Designing a minibinder against a Staphylococcus aureus adenylyltransferase

This site asks a binder to satisfy a largely polar surface, where exposed backbone groups, acids and bases lie among a few aromatic rings, and where each buried polar group needs a partner to replace water. The target is the probable nicotinate-nucleotide adenylyltransferase of Staphylococcus aureus, and the binder is a helical protein of 63 residues. Nothing here rests on measurement: all structures and effects on binding are predictions.

Target sequence: MKKIVLYGGQFNPIHTAHMIVASEVFHELQPDEFYFLPSFMSPLKKHNNFIDVQHRLTMIQMIIDELGFGDICDDEIKRGGQSYTYDTIKAFKEQHKDSELYFVIGTDQYNQLEKWYQIEYLKEMVTFVVVNRDKNSQNVENAMIAIQIPRVDISSTMIRQRVSEGKSIQVLVPKSVENYIKGEGLYEH

Starting binder: MLTKEELRQIKFEEVAALLFSKGLVDDEQVKDWREKLETESLEEFIEFLREEGVDEEYIEILR

In silico complex, binder last:
């Protein structure tokens, strides 16, 4: 039975905290496949935060190259609109019928999980992997997996703000992503 | 029993859950956003969410 991990997000940009999650989950679960699942983003006019989807995909690939594992699942982007995770997973499972699917979420997502669209059906299709940065005692449902990871308070919002202010993002992203953001002038205004 | 602040926080958590369900935010973003919600006026927070790329349909839940 093939094990497939899915890790969703905007990745605008992908950064060191995302790398830590991906690496910790990959090495703990030893999956056969690991997918970054970037979400669709509607264009926003006059905002430094909007970038062409090809930039996000390029930076995710740079992270994949650095990690030495992973692939991009661009299904949500190809669909051309915002997707509920349930709908994406349902379609993905249809293409991977003989696979065990694992879906990565953080503690805040876990605490809100009962509010997710079609959550009871989604729980039948994936095993949730709850990554916890705090010292813990995150109790999760019996069918779920909890993984303790190092605490790192890095967010895409923080990175975008630093770039717009002309501040360093060194180490907050890998060097390749840093050079790409600067070279393409992303998030500057 | 609910204050304006408590109602705003409940509405924010509804927005966060919806955005999580669509993979549009992660835990670290929502942690940063909660901090801003506590320190800024509603109008300032709404403008912040627009700059973050949150669509108006989700922002309207906060109003």
């Amino acid at each position: 039975m093939k094990k497939i991990v899915l890790y969703g997000g905007q990745f605008n940009p992908i950064h060191t905290a995302h790398m830590i999650v991906a690496s910790e989950v990959f090495h703990e679960l030893q999956p056969d496949e690991f997918y970054f699942l970037p979400s669709f983003m509607s264009p926003l006019k006059k905002h430094n935060n909007f970038i062409d989807v090809q930039h996000r995909l390029t930076m995710i690939q740079m992270i994949i190259d650095e990690l030495g594992f992973g692939d991009i699942c661009d299904d949500e982007i190809k669909r051309g609109g915002q997707s509920y995770t349930y709908d994406t997973i349902k379609a993905f499972k249809e293409q991977h019928k003989d696979s065990e699917l694992y879906f990565v979420i953080g503690t805040d997502q876990y605490n809100q999980l009962e509010k997710w669209y079609q959550i009871e059906y989604l729980k039948e299709m994936v095993t949730f992997v709850v990554v916890n940065r705090d010292k813990n005692s995150q109790n999760v449902e019996n069918a779920m997996i909890a993984i303790q990871i190092p605490r790192v308070d890095i967010s895409s919002t923080m990175i975008r703000q630093r770039v717009s202010e002309g501040k360093s993002i060194q180490v907050l992203v890998p060097k390749s992503v840093e050079n790409y953001i600067k070279g393409e002038g992303l998030y500057e205004h | 029993m609910l204050t304006k602040e408590e109602l705003r926080q409940i509405k924010f958590e509804e927005v966060a859950a919806l955005l999580f369900s669509k993979g549009l935010v992660d835990d670290e973003q929502v942690k940063d956003w909660r901090e801003k919600l506590e320190t800024e006026s509603l109008e300032e927070f709404i403008e912040f969410l627009r700059e973050e790329g949150v669509d108006e349909e989700y922002i309207e839940i906060l109003r």

Each variant is compared with the parent sequence, the best design up to that point. All replacements are in the binder.

The first variant combines R50L, D55E and Y58L and is predicted to be tolerated. Loop residue D55 and Y58 in helix 4 both hydrogen-bond to target Q82, whereas E55 only grazes it and L58 has no lasting contact. In helix 3, L50 comes to rest against target K46. Either the bonds to Q82 are dispensable or the new contact offsets their loss. The parent sequence stays.

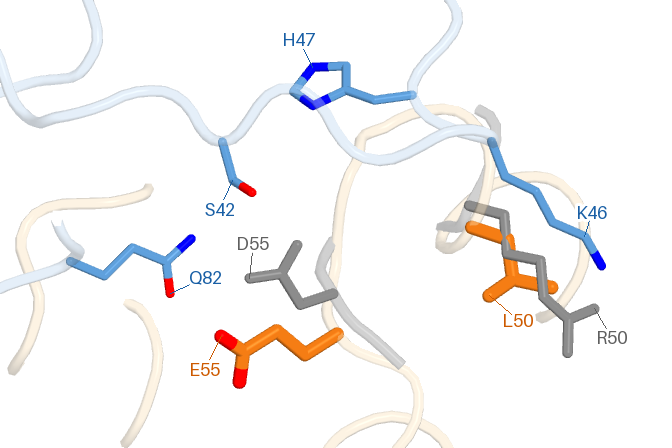
D55E and R50L near target S42, K46, H47 and Q82, with old side chains gray, new ones orange and target residues blue. In every panel, a dashed line is a polar contact in that particular model; the text counts only contacts that most of the models share.

Together, D27E, K31R and D32S in helix 2 are predicted to impair binding. The longer E27 shifts its backbone hydrogen bonds from target residues 107–109 to 106–108, and S32 gives up the bond to target S155. R31 gains salt bridges to target D108 and D134 but approaches the like charges of target R133 and R151. The loss cannot be assigned to one replacement, and none is kept.

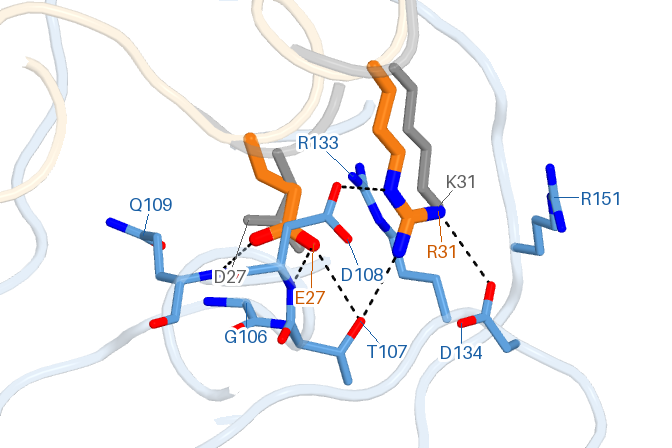
D27E and K31R beside target G106 to Q109, R133, D134 and R151.

Pairing E14D with K31R is predicted to boost binding. In helix 1, D14 forms a salt bridge to target K115, where E14 has no lasting contact. K31 only skims target D108, but R31 bridges D108 and D134 and hydrogen-bonds to target T107, as suits a guanidinium group with several donors. Either charge pairing could explain the gain, and both replacements enter the parent sequence.

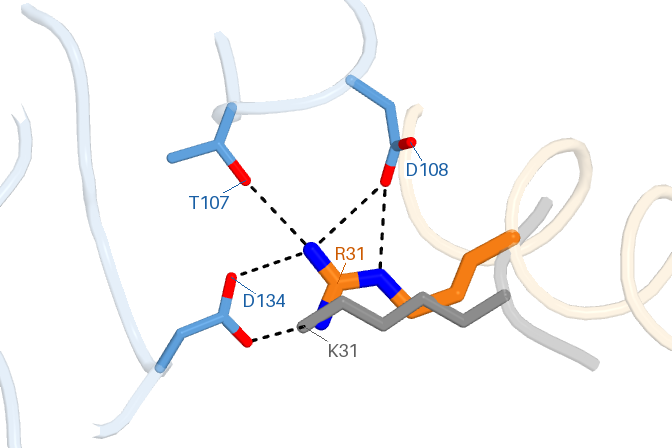
K31R with target T107, D108 and D134.

F20L, in helix 1, is predicted to diminish binding sharply. The phenyl ring lies against target D108, Q109, Q112 and W116, while leucine retains only Q109. Neighboring binder S21 also loses its contacts with target Y84 and Y117. Leucine seems to fit this spot poorly and unsettle its surroundings, so it is discarded.

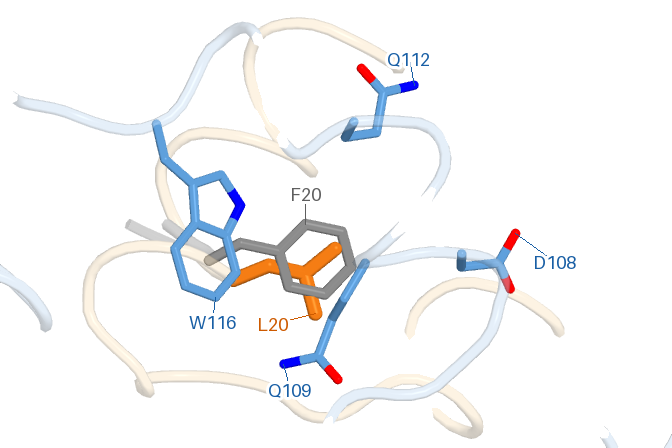
F20L among target D108, Q109, Q112 and W116.

For L24I with D27E, the predicted effect is strongly negative. I24, in the loop after helix 1, gains contacts with target Q10 and Q82, but E27 lets go of target Q109, and binder D26 loses its hold on target G9 and Q10. D27E now appears in two unfavorable variants, suggesting that the shorter acid fits this backbone better, though it is never tested alone. The pair is dropped.

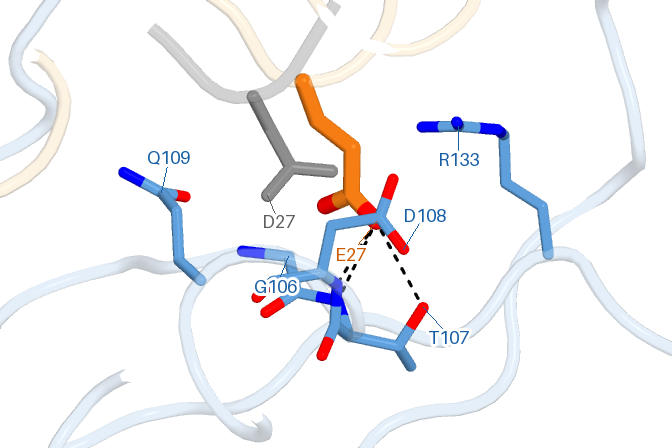
D27E against target G106 to Q109 and R133.

S21N with R50L is predicted to impair binding. At the end of helix 1, N21 reproduces serine's contacts with target Y84, T85, W116 and Y117, and position 50 still only brushes target H47. These local contacts do not explain the result, although binder D26 loses its bond to target Q10. Neither replacement is kept.

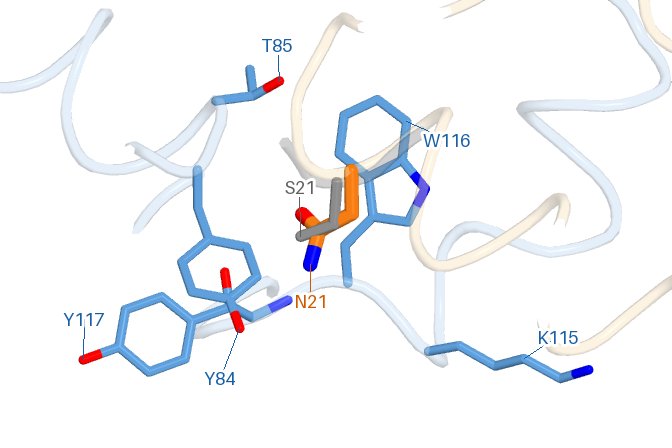
S21N with target Y84, T85 and K115 to Y117.

S21Y alone is predicted to be severely damaging. No reliable binding arrangement emerges, so new contacts cannot be described. S21 sits between target Y84 and W116 with its backbone bonded to target T85, and a ring is probably too large for that space. Serine stays.

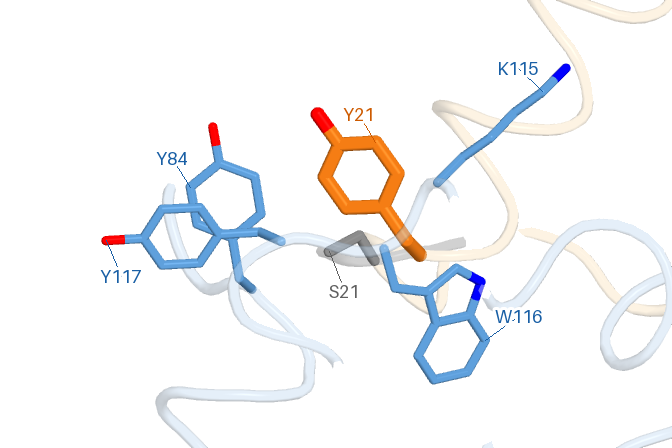
S21Y near target Y84 and K115 to Y117.

The combination of S21M and E51K is predicted to impair binding greatly. Again the binder cannot be placed with confidence. E51, in helix 3, meets target N49 through a backbone hydrogen bond, which lysine could in principle preserve. Crowding at 21 is thus the likelier cause, though the charge reversal may contribute. Both are rejected.

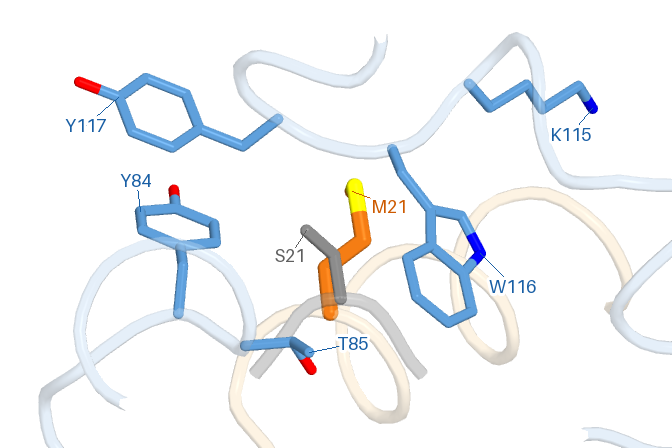
S21M near target Y84, T85 and K115 to Y117.

With K22Y and G53Q, the predicted effect is negative. At the tip of helix 1, Y22 extends lysine's contact with target Y84 to Q82 and S83 and adds a hydrogen bond, while loop position 53 remains peripheral. However, binder D26 loses target G9 and Q10, and binder D27 loses a contact with target Q109. Those losses may outweigh the added surface, and the parent sequence is unchanged.

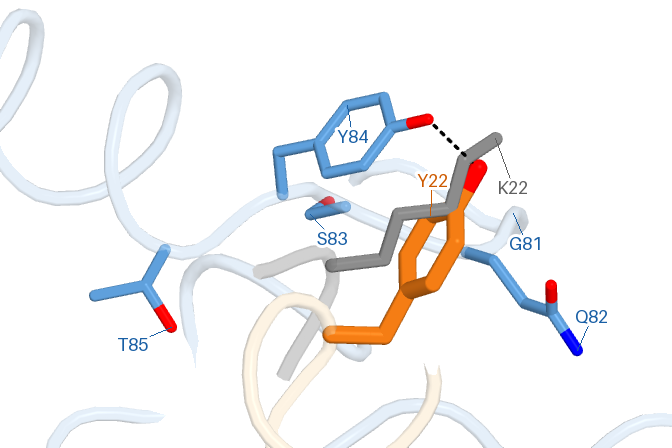
K22Y alongside target G81 to T85.

Q29D, in helix 2, is predicted to improve binding. Glutamine hydrogen-bonds to target Q10, whereas aspartate turns to the backbone of target S156 and T157 and also bonds to T157 itself. These residues begin a target helix, where free backbone NH groups and the helix dipole typically welcome a carboxylate. Binder E28 gives up its bonds to target S156, so D29 appears to take over that role. It is carried forward.

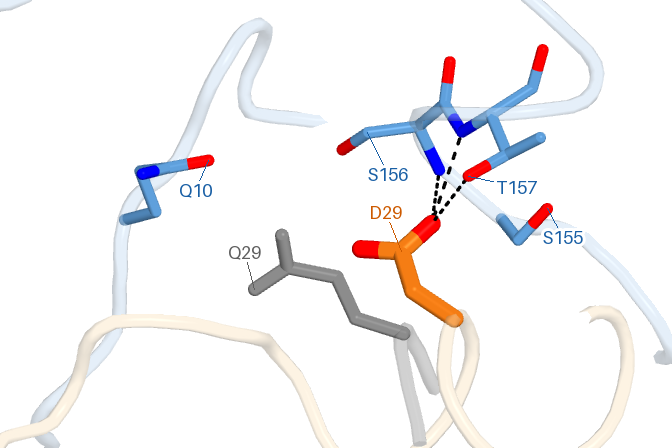
Q29D with target Q10 and S155 to T157.

D26H with R50D is predicted to be highly damaging. Loop residue D26 hydrogen-bonds to the backbone of target Q10 and F11 and to target H18. Histidine keeps the H18 bond but trades the backbone pair for target G8. Since D50 scarcely reaches the target, losing a compact charged acceptor at 26 is the more plausible cause. Neither replacement is retained.

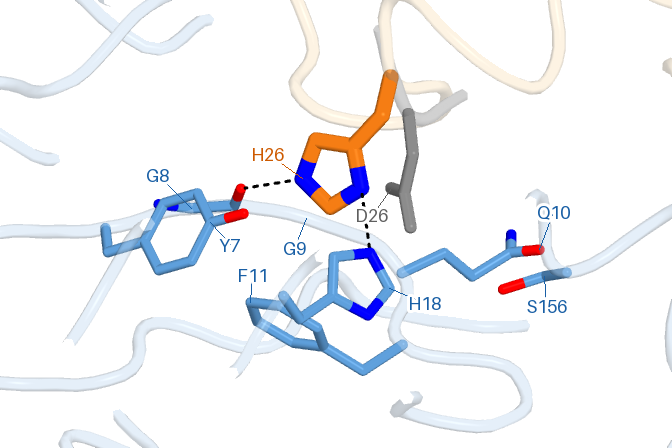
D26H among target Y7 to F11, H18 and S156.

W33N, in helix 2, is predicted to diminish binding substantially. Tryptophan both covers target T157 and hydrogen-bonds to it. With asparagine, the binder shifts, position 33 meets target L44 instead, and binder residues 22–24 lose contacts. The indole probably helps hold the binder in register, and it remains.

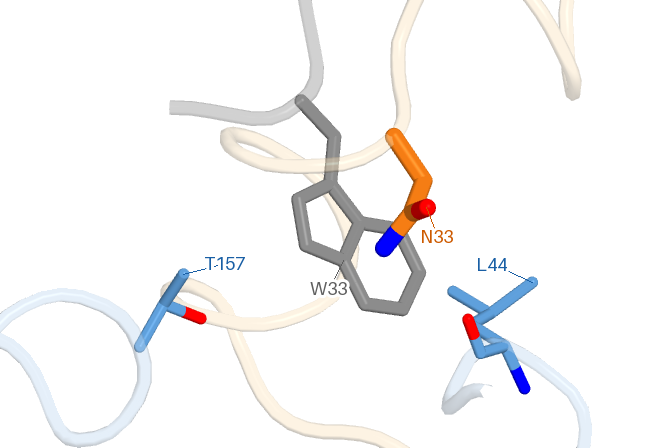
W33N with target L44 and T157.

S21A with R31S is predicted to be tolerated, with no clear change. Alanine keeps the backbone bonds to target T85 and the contact with target W116, losing the bond to target Y117, so small size seems to matter more than the hydroxyl. S31 exchanges salt bridges for hydrogen bonds to target D108 and R133, and removes the repulsion from target R133 and R151. These effects may balance. The parent sequence stands.

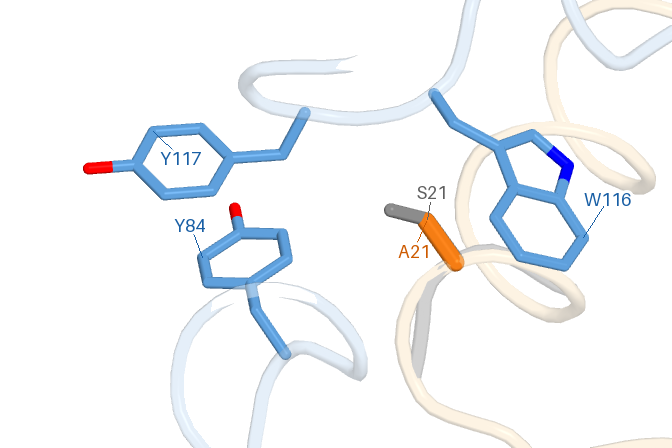
S21A beside target Y84, W116 and Y117.

The trio E13D, F20S and K36H is predicted to be advantageous. In helix 1, D13 touches target Q112 without glutamate's hydrogen bond, and S20 keeps only target Q109 and W116 from the ring's partners. Position 36, in helix 2, has no lasting contact either way. Elsewhere, binder L18 reaches target Y84 and the backbone of binder V25 bonds to target Q109. Serine may allow a closer seating that leucine does not, but no replacement can be credited alone. All three join the parent sequence.

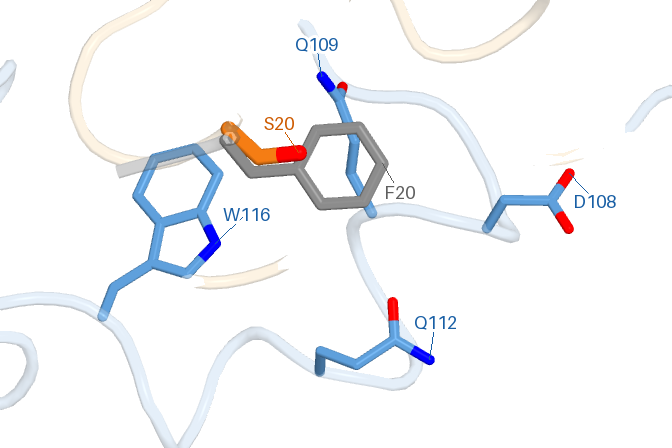
F20S among target D108, Q109, Q112 and W116.

L24N with R31E is predicted to diminish binding. N24 hydrogen-bonds to target Q82 and, through backbone, to target Q10. E31 swaps salt bridges with target D108 and D134 for ones with target R133 and R151, but approaches acidic target D153. The new contacts at binder L18 and V25 disappear, which may matter more than the exchange of charge partners. The pair is not adopted.

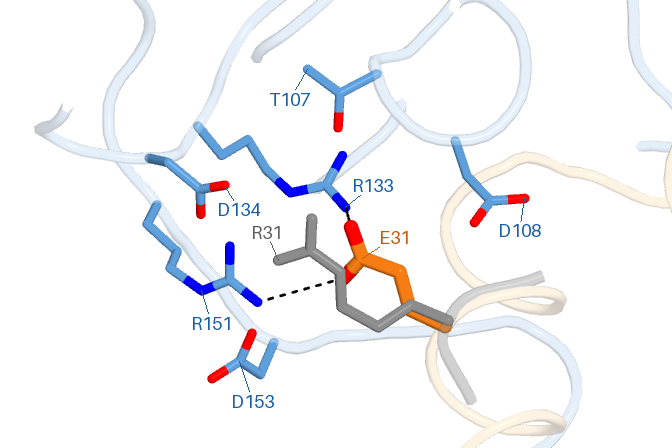
R31E with target T107, D108, R133, D134, R151 and D153.

For S21D with D29Q, the predicted effect is negative. D21 adds hydrogen bonds to target T85 and Y117, though confining a charge there may be costly. Q29 loses the bonds to target S156 and T157, undoing a replacement that is favorable on its own, which could suffice to explain the decline. Neither is kept.

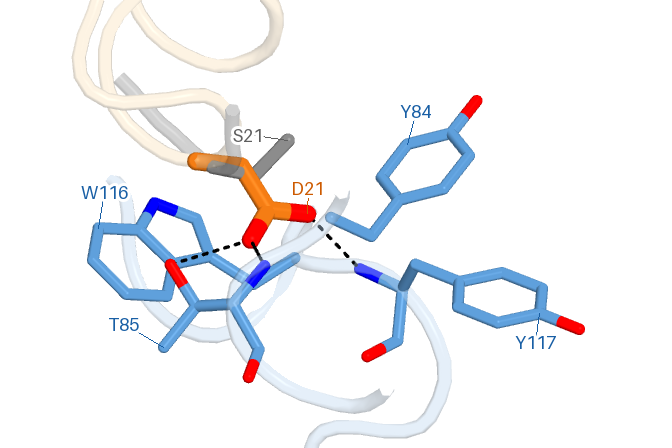
S21D with target Y84, T85, W116 and Y117.

The best design overall carries E13D, E14D, F20S, Q29D, K31R and K36H. It is predicted to bind far better than the starting binder, and its interface is modelled with confidence.

Final binder: MLTKEELRQIKFDDVAALLSSKGLVDDEDVRDWREHLETESLEEFIEFLREEGVDEEYIEILR

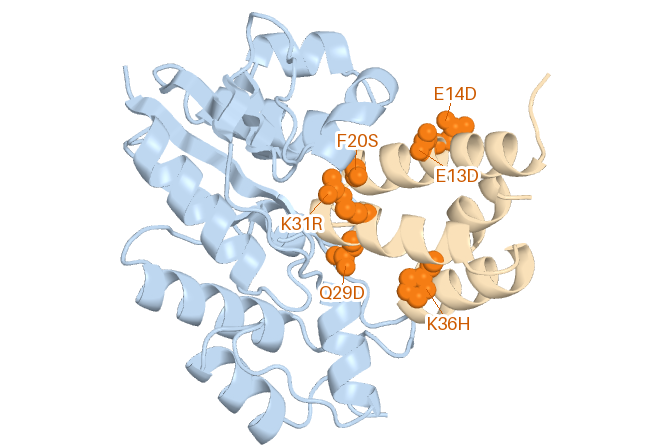
The final complex, with the target pale blue, the binder pale orange and side chains that differ from the start as orange spheres.

The predictions favor short acids that meet the target's backbone: binder D26 at target Q10 and F11, D27 at target D108 and Q109, and D29 at target S156 and T157. The evidence is most direct for 29, since the other two are changed only in combinations. They also favor tryptophan at binder 33 over target T157, and serine or alanine at binder 21, whose backbone pairs with target T85. Binder D14 facing target K115 and R31 facing target D108 and D134 are favored as a pair, although serine at 31 is tolerated alongside A21.

Binder position 20 accepts phenylalanine or, with its accompanying replacements, serine, but disfavors leucine. The predictions argue against bulk at 21 and asparagine at 33 and, less directly, against histidine at 26 and glutamate at 27. Extra contacts at binder 22 or 24 bring no predicted gain in the combinations tried, so preserving the fit of the central polar groups looks more valuable than adding contacts around them.